Designing a minibinder for TFB5

The target is general transcription and DNA repair factor IIH subunit TFB5, from Dothideomycetidae.

Target sequence: MPRAVAGVLVECDPSIKAILIKIDTEHNHDFIVEDIDDEHVLVKNMKQDELKRLLKEALKDTVKEPEEGSESD

Starting binder sequence: SNEIAEKVLNVAFKMIDAMKKNEPDLKQTAYQLDDYLRKKKAAGKLKKGIRVAEILRKMAVDLAKEGKPEYKKILAEFEKVYKEYQAQ

In silico complex, binder last:
Amino acid sequence: MPRAVAGVLVECDPSIKAILIKIDTEHNHDFIVEDIDDEHVLVKNMKQDELKRLLKEALKDTVKEPEEGSESD
Amino acid sequence: SNEIAEKVLNVAFKMIDAMKKNEPDLKQTAYQLDDYLRKKKAAGKLKKGIRVAEILRKMAVDLAKEGKPEYKKILAEFEKVYKEYQAQ
């Protein structure tokens, strides 16, 4: 729907922003209206709580599962 | 160069004012972008201000498509200042 969408301006560290962008990409760009700068994104107002929940889960997985030091090339 | 960039930011502020007055759904967005834009302008970070102006122009396009004539006027002002900005 090509309507102006209400957004909330989110300020976060670049590392957190990278995670938010990954989540947005995985969800068909359903959360982020605009990428403003390295510490700011505009998130759909109606979707901010769901995005916060997904961020929390992503951070929980990162902390719970320490990096094992190997990755696919 | 700074003078032309500030003309673009002035139109962005007009768009913000229109959103605050006419768009209850966008009022929070308008206040937050206003605060960001004023801070970046005060810090002399005009390129970041121009980025926000482009975002506001996109919103004005969407609102003009809804048949809201005030945003058609704002779009005409954006077009004028962007022509000057691009020509520098």

All structures and binding outcomes here are computed rather than measured.

Problem: With the starting design as the baseline, explain how the binder change M59Y alters predicted binding.

Solution: It boosts predicted binding, and this design becomes the baseline. M59, in the binder's third helix, only grazes target A4 and L42. Tyrosine rests against both, as well as target V5, and hydrogen bonds to the V5 backbone. Binder K48 and K58 also settle against target D37 and E34, respectively. The ring probably suits this spot because it covers nonpolar surface while offering a hydroxyl to the exposed backbone.

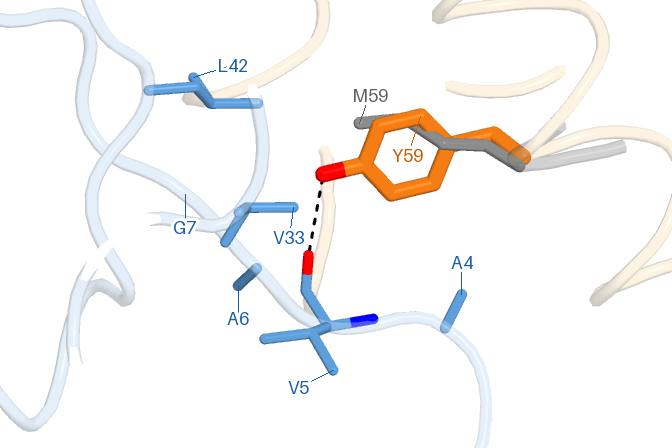
M59Y beside target A4, V5 and L42, with the old side chain in gray, the new one in orange and target residues in blue. These views use one predicted model apiece and draw its polar contacts as dashes; the text goes by what most predictions agree on, which may be fewer bonds.

Problem: If E66K were made, would predicted binding to the target suffer?

Solution: No, it is expected to hold about steady, and the baseline stays. Binder E66, in the third helix, lies against target R3, whereas lysine finds no lasting partner. Binder K58 also loses its packing against target E34. Since even a charge reversal is tolerated, position 66 seems to contribute little in this design.

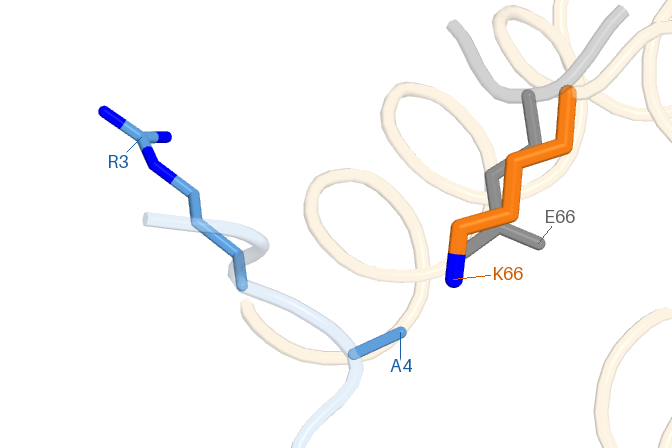
E66K near target R3 and A4.

Problem: True or false: T29L/Y36S/E66Q makes the design a weaker binder in the prediction.

Solution: True, predicted binding becomes far weaker, so the changes are dropped. In the baseline's second helix, T29 hydrogen bonds to the backbone of target G7, while Y36 nestles among target L9, I36, D37 and H40 and hydrogen bonds to D37. The variant cannot be placed reliably on the target, so its contacts are unknown. Losing the threonine hydroxyl and the tyrosine ring is a plausible cause, but this step isolates neither.

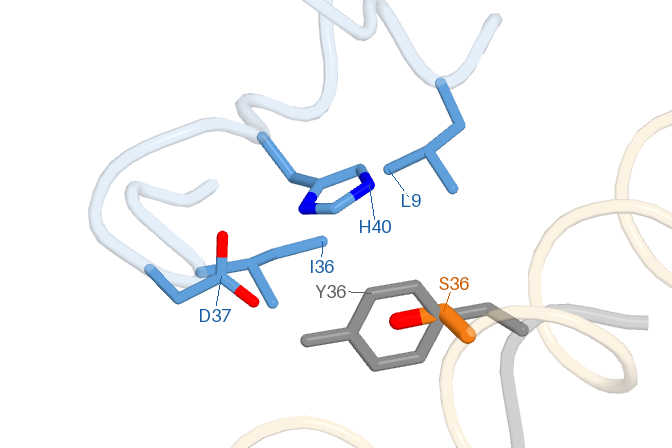
Y36S with target L9, I36, D37 and H40.

Problem: Will R51L/K58E/E66I let the modelled binder engage the target more strongly?

Solution: No, far less strongly in the model, and the baseline stands. Binder R51 and K58, in the third helix, form salt bridges with target E34, and R51 also hydrogen bonds to the backbone of target D35. After the changes, L51 merely brushes target I36 and D37, E58 has no stable contact, and I66 skims target P2. The bridge from binder K48 to target D37 goes too. Stripping positive charge from opposite an acidic strand probably hurts, though the changes cannot be judged separately.

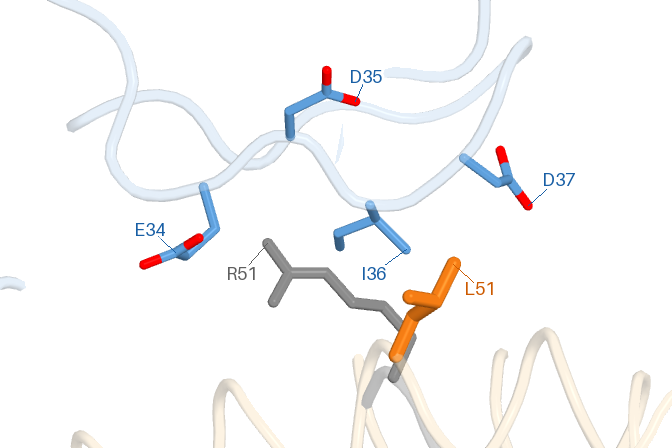
R51L beside target E34, D35, I36 and D37.

Problem: Explain briefly what L26T/Y36N/R51M does to computed binding.

Solution: It erodes computed binding severely and is not kept. In the baseline, the binder's loop residue L26 leans on target A6, Y36 covers the patch around target L9, and R51 holds target E34, D35 and I36. No trustworthy bound arrangement emerges for the variant. Giving up nonpolar bulk, a ring and a charge together may loosen several parts of the interface at once.

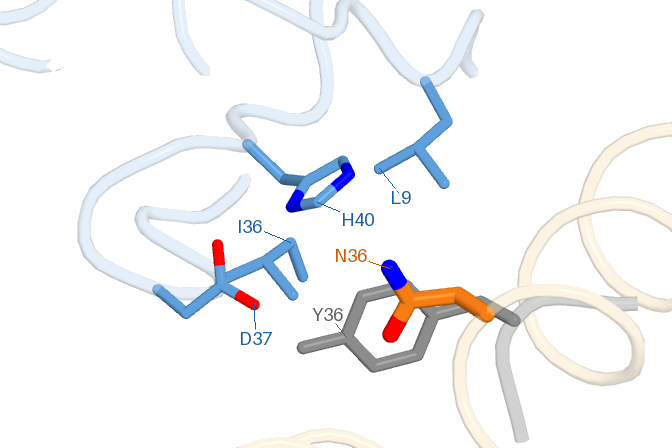
Y36N with target L9, I36, D37 and H40.

Problem: Would modelled binding suffer if Q32L were made?

Solution: Yes, it is predicted to suffer, so Q32 stays. This glutamine in the binder's second helix touches target V8 and L9 and hydrogen bonds to the L9 backbone. Leucine keeps the packing but cannot make the bond. The target strand therefore seems to need a polar partner for its backbone, even though its side chains are greasy.

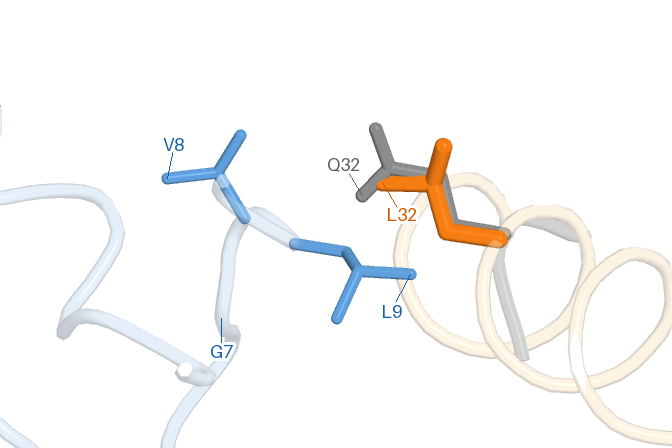
Q32L next to target G7, V8 and L9.

Problem: True or false: D25N/K48E/R51P weakens predicted binding.

Solution: True, it is computed to be weaker, and the baseline is unchanged. Binder K48, in the third helix, pairs with target D37, while glutamate there makes no lasting contact. P51 gives up the arginine's bonds to target E34 and D35 and scarcely reaches I36, although binder V52 now meets that residue. Binder position 25 remains marginal. Lost charge pairing is again a likely cause, and proline may also disturb the helix.

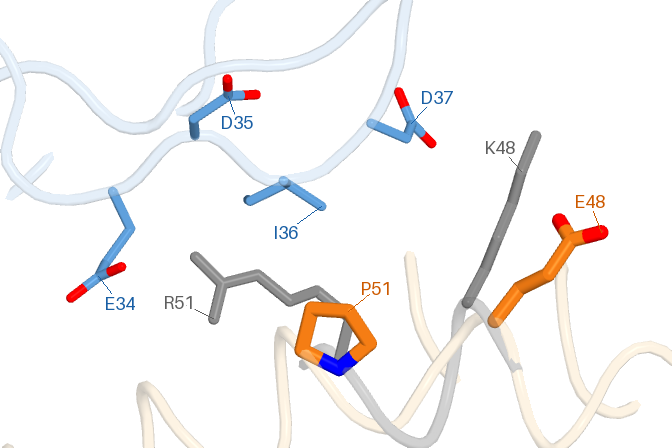
R51P and K48E opposite target E34, D35, I36 and D37.

Problem: Is Y59V expected to let the binder engage the target more strongly?

Solution: No, the predicted hold is much weaker, so Y59 remains. Valine still touches target V5 but loses the backbone hydrogen bond and the packing with target A4 and L42. Binder E23, D25 and L63 pick up contacts with target R3, while binder K48, K58 and D62 give up some of theirs. Valine appears too short to fill the site, and the new contacts evidently do not compensate.

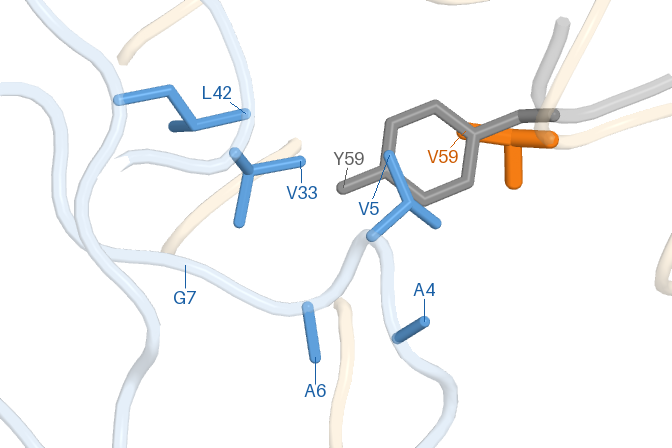
Y59V with target A4, V5 and L42.

Problem: How does Y59M/E84K/A87N affect predicted binding?

Solution: It erodes predicted binding greatly and is discarded. The variant has no dependable position on the target. Binder E84 and A87 sit in the fourth helix without steady target contacts, so suspicion falls on the loss of Y59. That fits the first step, but effects from the accompanying changes cannot be excluded.

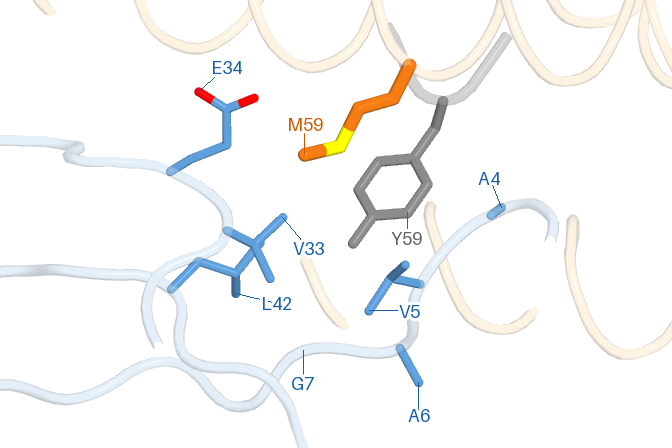
Y59M, with the variant laid onto the earlier design's pose, near target A4, V5 and L42.

Problem: If T29V were made, would computed binding suffer?

Solution: Yes, computed binding would suffer badly, and T29 is retained. Valine has nearly the shape of threonine, with a methyl in place of the hydroxyl. It sits against target G7 but cannot hydrogen bond to its backbone. So large a loss from so small a change suggests that this bond is an important anchor.

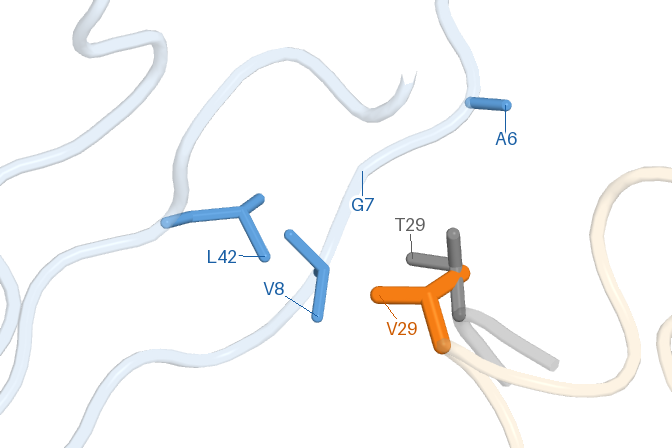
T29V beside target A6, G7, V8 and L42.

Problem: True or false: I55K is predicted to make the design a weaker binder.

Solution: True, it becomes far weaker in the prediction, and the change is dropped. I55, in the binder's third helix, rests on target E34 and I36. Lysine touches target E34 and L42 but leaves I36 and gains no salt bridge. Binder K48, R51 and K58 lose contacts as well. Despite the acid nearby, this position appears to call for a snug nonpolar side chain.

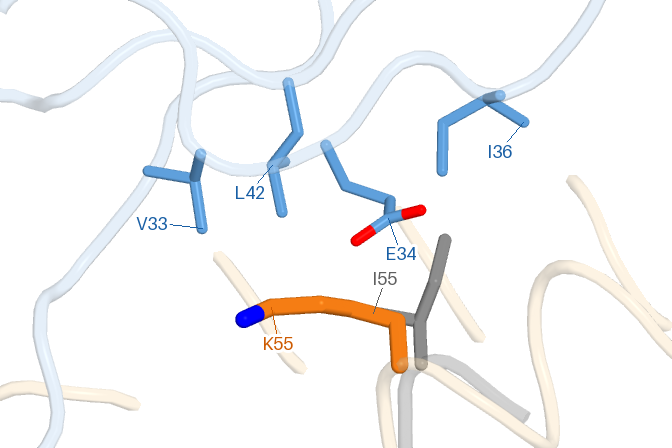
I55K among target V33, E34, I36 and L42.

Problem: Will K40R/K65E/K80A let the binder engage the target more strongly in the model?

Solution: Yes, more strongly by prediction, and all three changes join Y59 in the new baseline. K65, in the binder's third helix, hardly meets the like-charged target R3, whereas E65 lies against it and forms a salt bridge. Binder E66 gains contact with target P2 and a hydrogen bond to the R3 backbone. In the binder's second helix R40 only grazes target D37 and H40, and in the fourth, position 80 stays out of contact. The new charge pair is the likeliest explanation, though K65E is not tested alone.

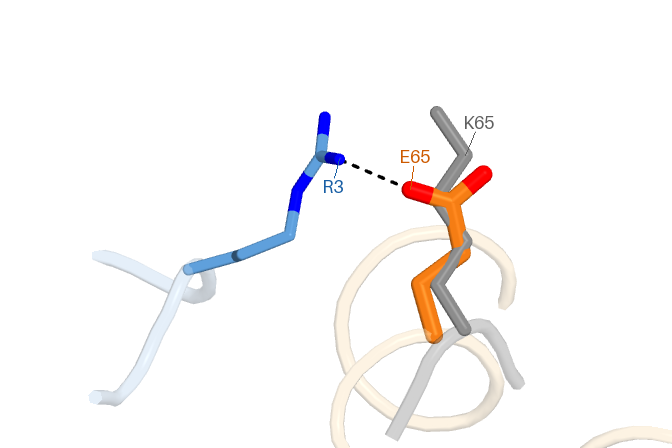
K65E next to target R3.

Problem: Explain briefly how I55L alters modelled binding.

Solution: It erodes modelled binding, so I55 stays. Leucine keeps contact with target E34 but loses I36. Binder R40 takes over from K48 in bridging to target D37, and binder T29 and Q32 gain some packing, without making up the difference. Both lysine and leucine lose target I36, which suggests that isoleucine's shape matters as well as its nonpolar character.

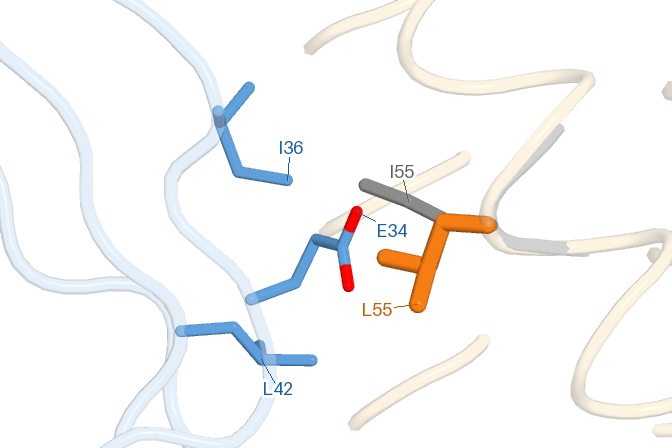
I55L with target E34, I36 and L42.

Problem: Would predicted binding suffer if D62Y were made?

Solution: Yes, it is expected to suffer, and the baseline holds. Binder D62, in the third helix, touches target R3 and A4 and forms a salt bridge with R3. Tyrosine preserves the packing but has no charge. Binder E65 also lets go of target R3, and binder E66 of target P2. A cluster of acids may be what keeps this target loop in place.

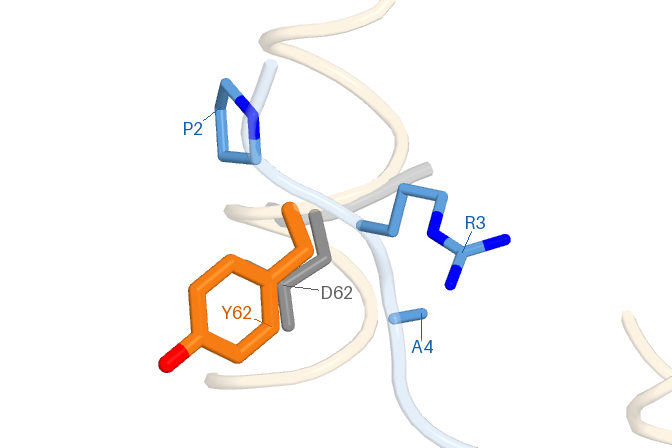
D62Y near target P2, R3 and A4.

Problem: True or false: D25F weakens computed binding.

Solution: False; computed binding barely shifts, and the change is not carried forward. D25, in a binder loop, only brushes target A6, while phenylalanine settles against target A4. The added contact brings no clear benefit, perhaps because it lies at the rim of the interface.

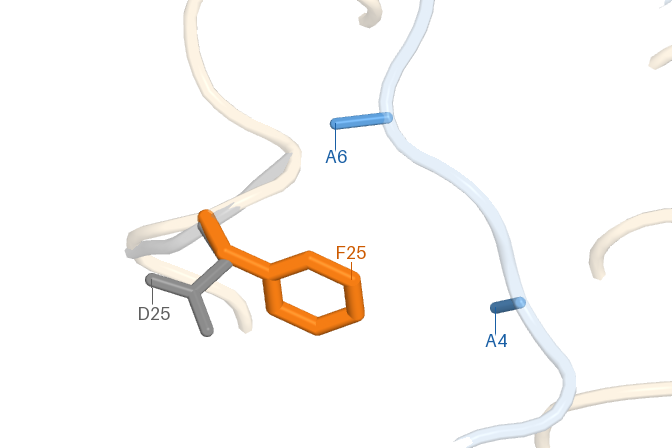
D25F beside target A4 and A6.

Problem: Will Y59Q let the modelled binder engage the target more strongly?

Solution: No, it is predicted to engage far less strongly, and Y59 is kept. Glutamine preserves both the contact with target V5 and the hydrogen bond to its backbone, but loses the packing with target A4 and L42. Binder K48, D62 and E65 also shed contacts. The hydrogen bond alone seems insufficient: taken with methionine and valine, this points to a need for the broad ring.

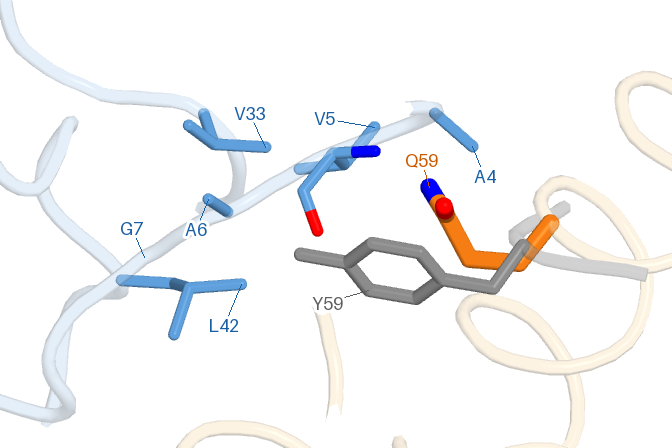
Y59Q with target A4, V5 and L42.

The best design overall carries K40R/M59Y/K65E/K80A. Its predicted binding is far better than that of the starting design, and its interface is modelled with confidence.

Final binder sequence: SNEIAEKVLNVAFKMIDAMKKNEPDLKQTAYQLDDYLRKRKAAGKLKKGIRVAEILRKYAVDLAEEGKPEYKKILAEFEAVYKEYQAQ

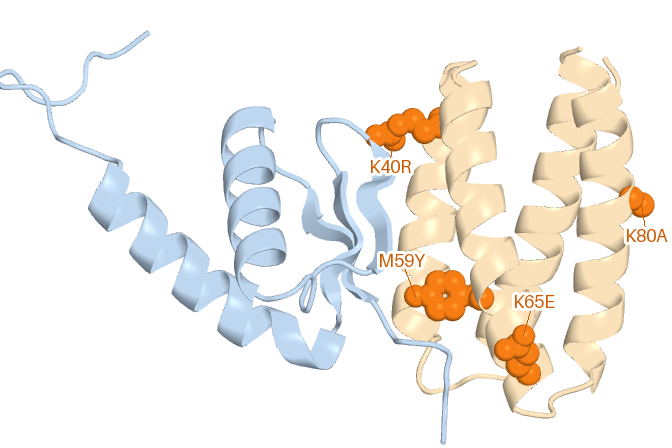
The whole final complex, with the target in pale blue, the binder in pale orange and the side chains that differ from the start as orange spheres.

Against this target, the predictions favor a binder that hydrogen bonds to exposed backbone while covering the nonpolar surface beside it. Binder position 59 does best with tyrosine, spanning target A4, V5 and L42. Binder T29 and Q32 supply polar groups for the backbone of target G7 and L9, and binder I55 fits against target I36. Binder Y36 and L26 also look worth keeping, though they are changed only in combination.

The predictions also favor matching charges, on evidence that comes largely from grouped changes: basic side chains at binder 48, 51 and 58 facing target E34 and D37, and acidic ones at binder 62 and 65 facing target R3. Binder positions 25 and 66 appear more forgiving. The changes to avoid are those that remove the ring at 59, put nonpolar side chains at 29 or 32, reshape or charge position 55, or break up those charge pairs.